# Nanobody design against a host attachment protein from Gammaproteobacteria

Target sequence: MSAAWVVVADTSRARIFSAEKPASSLVEIQTLAHPEARLHEGDLVSDTAGRDRSSGMRAHNVGHTNDAKQEEASRFASHVCETIECGRVNRHFKKLYVIAAPSFLGMLRKQQTSSVQRVIAGEVSKNLSSHNLNDIRKSLPEYL

Starting nanobody, numbered sequentially like the target: EVQLVESGGGLVQAGGSLRLSCVASGIIISKSVMAWYRQPPGNERDWVATIYRRAIMYADSVKGRFTVSRDNAKNTLYLQMNSLEPEDTATYYCWDYKQEIWGQGTLVTVSS

A model of the two together, with the target as the first chain:
Amino acid sequence: MSAAWVVVADTSRARIFSAEKPASSLVEIQTLAHPEARLHEGDLVSDTAGRDRSSGMRAHNVGHTNDAKQEEASRFASHVCETIECGRVNRHFKKLYVIAAPSFLGMLRKQQTSSVQRVIAGEVSKNLSSHNLNDIRKSLPEYL
Amino acid sequence: EVQLVESGGGLVQAGGSLRLSCVASGIIISKSVMAWYRQPPGNERDWVATIYRRAIMYADSVKGRFTVSRDNAKNTLYLQMNSLEPEDTATYYCWDYKQEIWGQGTLVTVSS
């Protein structure tokens, strides 16, 4: 059982690290990728901009591509939380730290079980998903 | 009543493959946190793998050799075991974390 897991995520990728002891360096143990989010991101960008500007009165039409993008992000947040729950039920970690930009952090919170919420020891409202291990470790308490 | 019934065990030579099945009733496995455990002769039960919806985790000792899957229409959990070694000899059990229920187990014997 590791002292902590650290999950660093955005809408397309989640990196999971473990710290064996509270003062340990991080070891990356798993990466989750959401290929559909990347594909939909490209499609939505090329098609969405014009529709959004035509909106106002027709929320149904304006919302279709933005709803699809949010739905894909929500599905990935669900997958990340499922992975965390697997680790929790197997007692792989004592504490959980979550690092994500504010909007995705909010999506993760909505998907978390009460059991997962009870083991969250800290959250960092930054997108560090593409950062190196040193940057990620520096964003966390010296003693996890 | 919740029941888990494992099958597919048997005798296999080292390097061989087997596929285990766990048929569930009284729960919906696609919505459950399920696991495979194994108990080597004379030893405690060891964790093998856990599956919850899209998330799957494996013990280090079986990573790359074993694969968990399920068939939702048959409400069945599978364990595909490849590159079997004598140390994989055990009774294999499926487990439901919520109901805290074991199946009867299925014996796998790997000969050298």

All structures and effects described here are computed, and none comes from a binding measurement.

## 1. Y52->H

Y52->H lowers predicted affinity relative to the starting design. In the binder's CDR2, histidine lies against target E82 and E85, as tyrosine does. The partners are unchanged, so the smaller ring may simply cover these helical side chains less well.

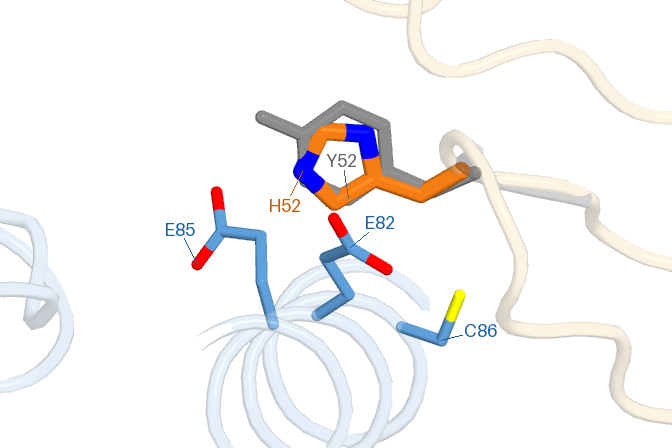
Y52->H near target E82, E85 and C86, with the old side chain gray, the new one orange and target residues blue. In every panel, a dashed line is a polar contact in that particular model; the text counts only contacts that most of the models share.

## 2. Y52->N

The Y52->N variant loses much of the starting design's modelled binding strength. No reliable binding pose emerges, so its contacts cannot be read. Short, polar asparagine probably cannot replace the broad surface that tyrosine lays against target E82 and E85.

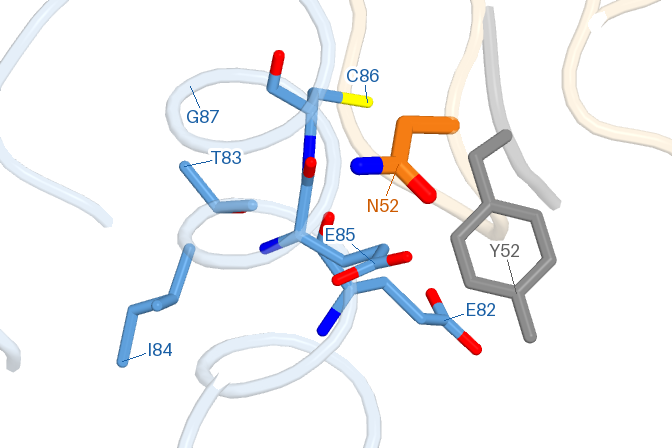
Y52->N laid onto the earlier design's pose, near target E82, E85 and C86.

## 3. R54->H

On this prediction, R54->H leaves binding about the same. This CDR2 residue loses its packing against target H79 but keeps its hydrogen bond to target E82. That bond uses the binder's backbone, which may explain the tolerance. The starting design remains the current lead.

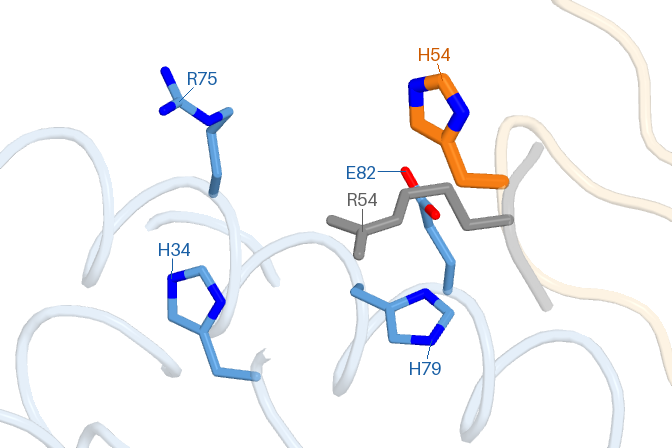
R54->H near target R75, H79 and E82.

## 4. I51->M/R53->Y

Predicted affinity goes down with I51->M/R53->Y. In CDR2, I51 only grazes target C86, and methionine makes no lasting contact. Tyrosine at 53 still rests against target E82 but cannot form arginine's salt bridge. Losing that charge pair is a plausible cause, though the two mutations are not separated.

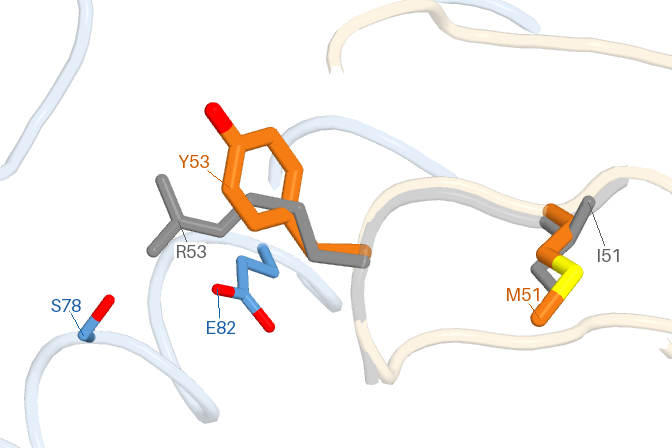
I51->M/R53->Y near target S78 and E82.

## 5. Y52->L/Y97->K

The modelled interaction of Y52->L/Y97->K is far weaker than the current lead's. Leucine still meets target E82 and E85. In CDR3, lysine keeps tyrosine's contact with target V89 but lacks its hydrogen bond to target N90. Binder W95 gains contact with V89, while binder T50 loses its packing against target C86. Either mutation could contribute, although the result fits a preference for tyrosine at 52.

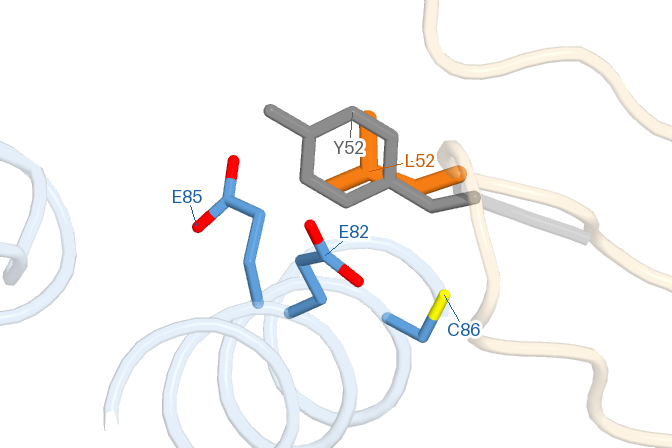
Y52->L near target E82, E85 and C86.

## 6. A55->N

A55->N is expected to make binding much weaker, and the variant has no dependable pose. The current lead's CDR2 alanine sits against target E82 and T83. A methyl group fits close to a helix, and the larger asparagine probably lacks room.

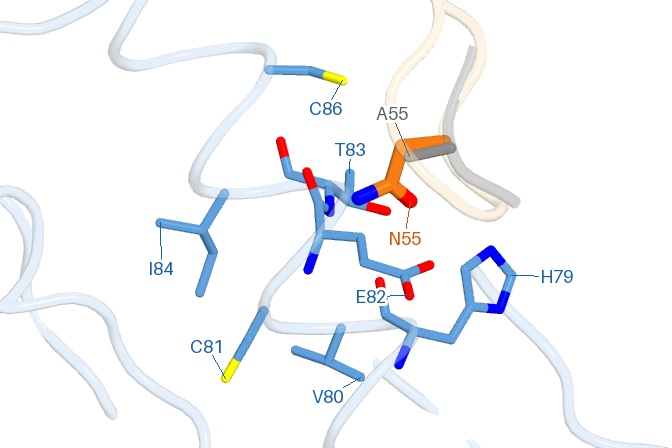
A55->N laid onto the earlier design's pose, near target H79, E82 and T83.

## 7. V33->I

Predicted affinity rises with V33->I, and this variant becomes the current lead. In CDR1, valine only brushes target V89, whereas isoleucine settles against both V89 and target E85. The added carbon likely closes a small gap while preserving valine's branching near the backbone.

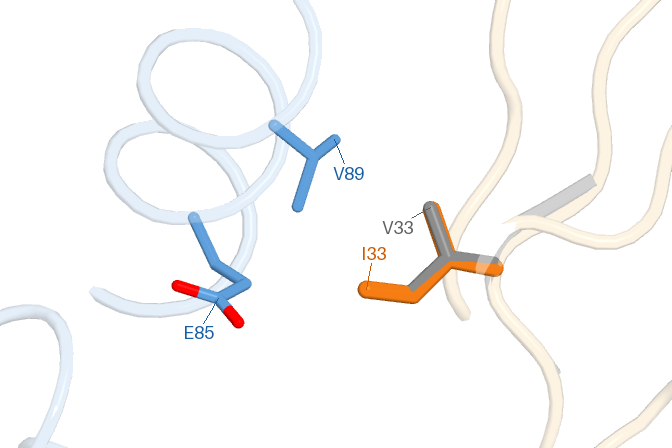
V33->I near target E85 and V89.

## 8. Y97->H

The Y97->H variant loses modelled strength against the current lead. Histidine stays on target V89 but drops the hydrogen bond to target N90. Elsewhere in the binder, T50 gains packing against N90 and W95 against V89. With both gains and losses, the contacts alone do not explain the decline.

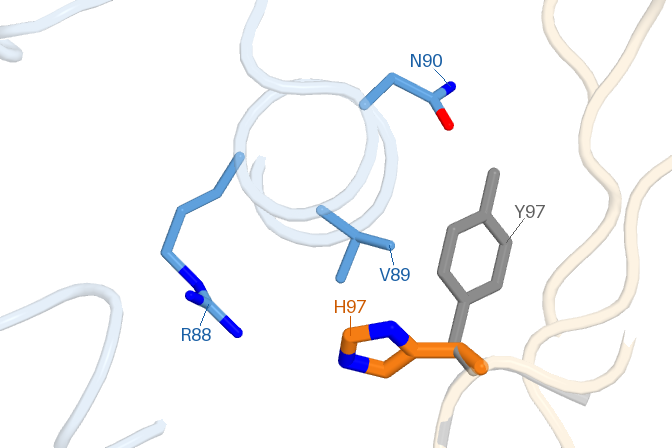
Y97->H near target R88, V89 and N90.

## 9. Y52->E/R53->H

On this prediction, Y52->E/R53->H makes binding far weaker, with no trustworthy pose. The pair removes the tyrosine covering target E82 and E85 and the arginine beside E82. Putting a negative charge near these glutamates while removing a positive one probably causes repulsion, but neither mutation is tested alone.

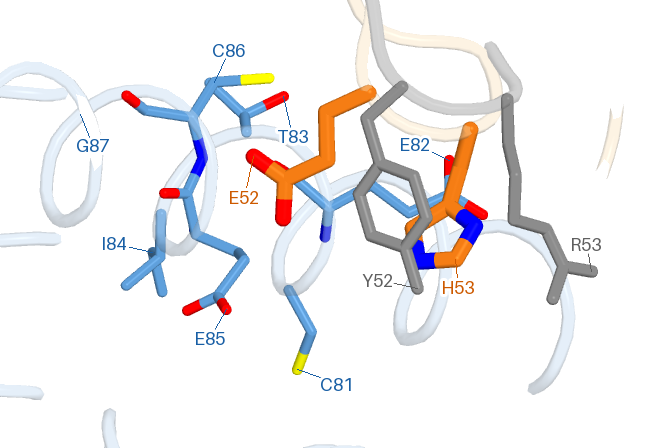
Y52->E/R53->H laid onto the earlier design's pose, near target E82, E85 and C86.

## 10. M57->L

M57->L raises predicted affinity and is carried forward in the current lead. Methionine at this CDR2 position touches target W5 and C86, while leucine keeps only the C86 contact. Binder framework residue K63 also gains a hydrogen bond to the backbone of target I29. The more compact, less flexible leucine may let the binder seat better, despite its shorter reach.

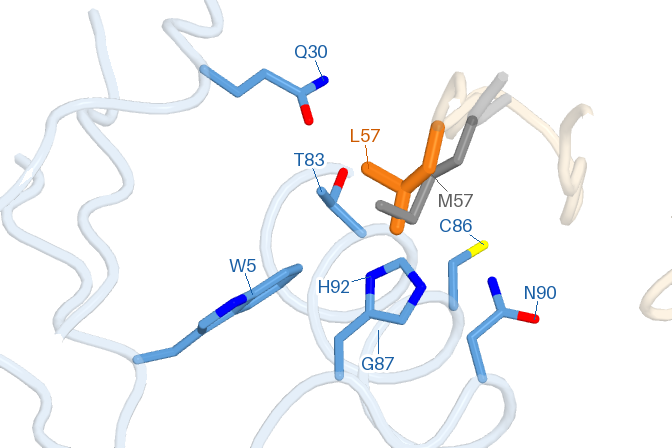
M57->L near target W5, C86, G87 and H92.

## 11. L57->F

The L57->F variant falls far below the current lead in modelled strength and yields no reliable pose. Leucine rests against target C86. Phenylalanine is also hydrophobic, so its bulky, rigid ring is the likelier problem.

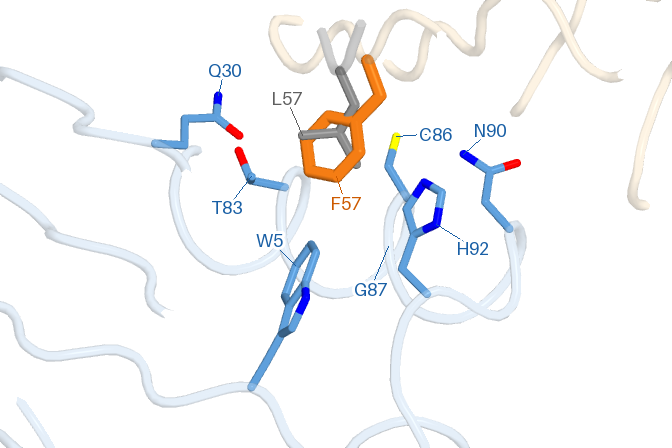
L57->F near target W5, C86, G87 and H92.

## 12. Y97->A/Q99->N

Y97->A/Q99->N is expected to make binding stronger, and both CDR3 mutations enter the current lead. Alanine keeps the contact with target V89 and gives up the hydrogen bond to target N90. Binder T50 gains packing against N90, and binder W95 against V89. Neither residue at 99 contacts the target consistently.

The same contact changes accompany the unfavorable Y97->H, so they do not explain this gain. A small residue at 97 may allow a closer fit, but its effect cannot be separated from that of N99.

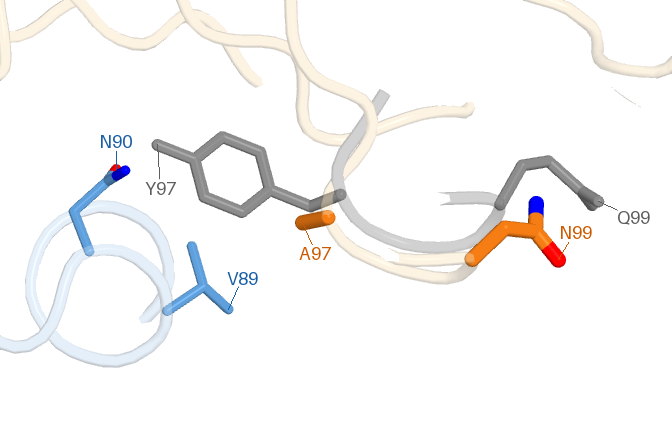
Y97->A/Q99->N near target V89 and N90.

## 13. A55->R

Predicted affinity drops sharply with A55->R, and no dependable pose is found. Arginine might seem a good partner for target E82, but it replaces an alanine tucked against E82 and T83. Together with A55->N, this suggests that space matters more here than charge.

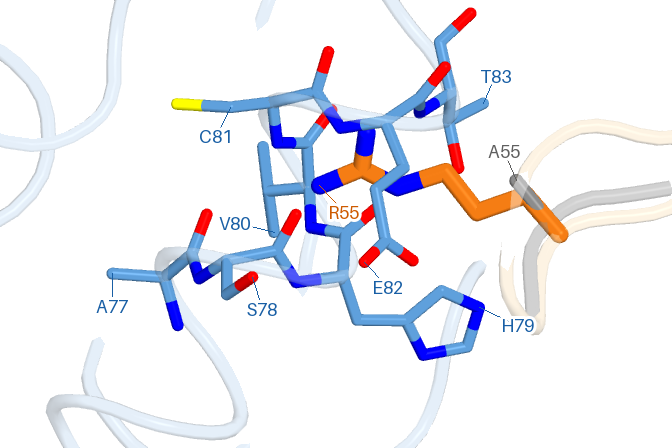
A55->R laid onto the earlier design's pose, near target H79, E82 and T83.

## 14. T50->Q

The modelled interaction of T50->Q is much weaker than the current lead's. Like threonine, glutamine at this CDR2 position lies against target C86 and N90 and hydrogen-bonds to N90. It also bonds to the C86 backbone. Binder Y52 gains contact with C86, and the backbones of binder R54 and I56 bond to target H79 and Q30, respectively.

However, binder I33 loses target E85, and binder A97 loses target V89. The longer side chain may shift the binder, trading close packing for polar contacts that do not compensate.

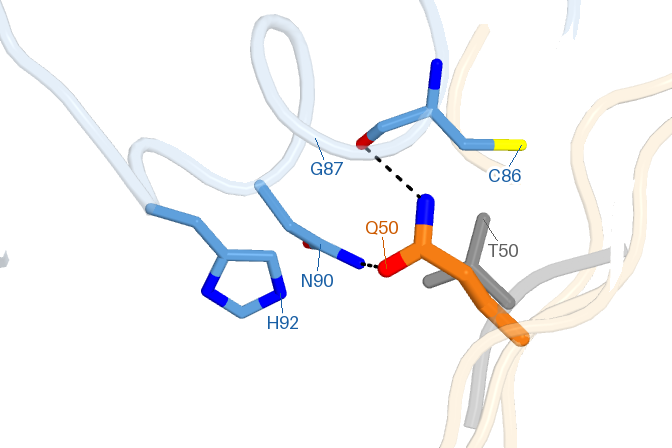
T50->Q near target C86, G87, N90 and H92.

## 15. I33->L

On this prediction, I33->L weakens binding. Leucine keeps isoleucine's contacts with target E85 and V89 and adds target C86, but binder A97 loses V89. The two side chains are the same size, so leucine's more distant branch point may disturb the neighboring fit.

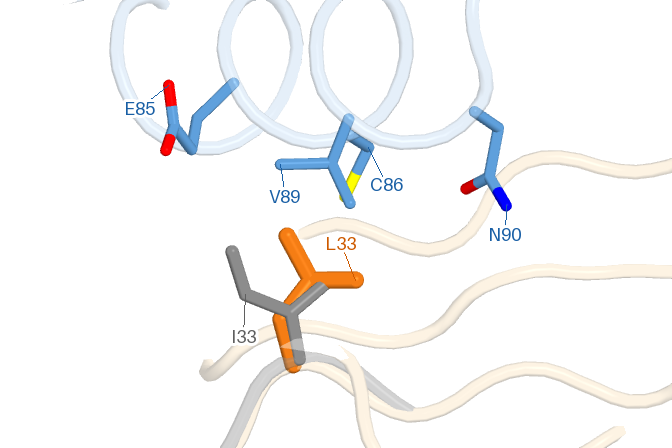
I33->L near target E85, C86 and V89.

## 16. R53->I

Predicted affinity falls steeply with R53->I, leaving no credible pose. In the current lead, R53 lies against target E82 without the salt bridge seen in the starting design. Its long, positively charged side chain probably still suits this acidic patch better than a branched hydrophobic one.

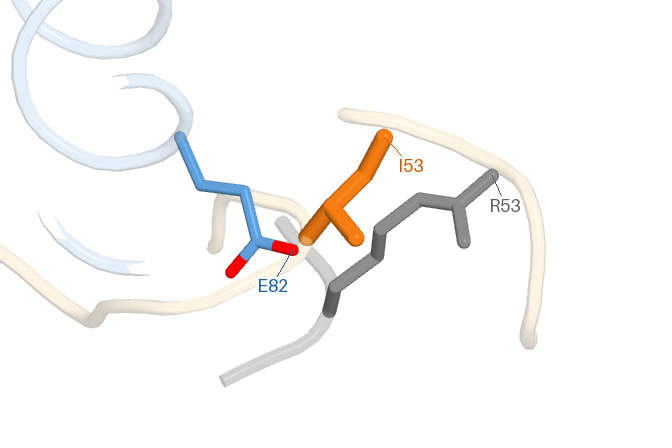
R53->I laid onto the earlier design's pose, near target E82.

## 17. R54->Y/L57->S

The R54->Y/L57->S variant loses much of the current lead's modelled strength and has no reliable pose. By now, binder R54 touches target H79, hydrogen-bonds to the backbone of target R75, and holds target E82 through a backbone hydrogen bond and a salt bridge. Tyrosine cannot supply that charge, and serine removes leucine's hydrophobic surface from target C86. Either could matter, and the earlier tolerance of R54->H cautions against blaming position 54 alone.

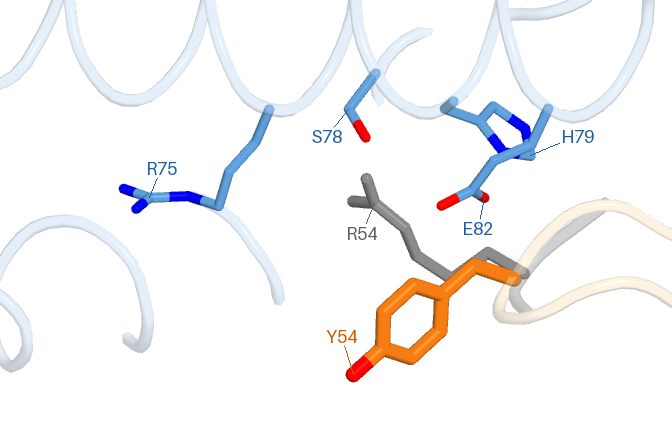
R54->Y near target R75, S78, H79 and E82.

## The final design

The best design overall carries V33->I/M57->L/Y97->A/Q99->N. It is predicted to bind far better than the starting nanobody, with a confidently modelled interface.

Final sequence: EVQLVESGGGLVQAGGSLRLSCVASGIIISKSIMAWYRQPPGNERDWVATIYRRAILYADSVKGRFTVSRDNAKNTLYLQMNSLEPEDTATYYCWDAKNEIWGQGTLVTVSS

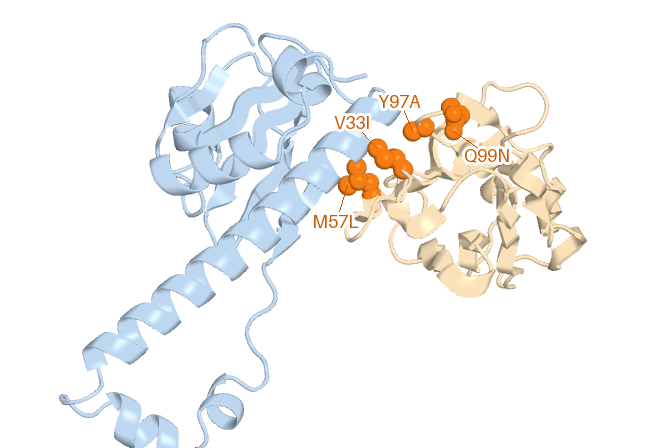
The whole final complex, with the target pale blue, the binder pale orange and side chains that differ from the start as orange spheres.

## What this target wants from a binder

The predictions favor a close fit along the target's helical face from R75 to N90. At the acidic patch of target E82 and E85, they favor binder Y52 for broad coverage and R53 for length and positive charge. Binder R54 also engages E82, although histidine is tolerated there in the starting design. Binder position 55, against target E82 and T83, does best as a small alanine.

Around target C86, V89 and N90, the predictions favor compact side chains: threonine at binder position 50, leucine at 57 and isoleucine at 33. Binder W95 and A97 meet V89, with A97 supported only in combination with N99. The binder's framework completes the interface, though these positions are not varied: Y37 hydrogen-bonds to target N90, W47 lies against target N90 and H92, and K63 bonds to the backbone of target I29.

The predictions disfavor larger residues at binder positions 50 and 55, an aromatic ring at 57, smaller replacements for Y52, and loss of positive charge at 53. Added contacts alone are a poor guide, since both T50->Q and I33->L make new ones while predicted binding weakens.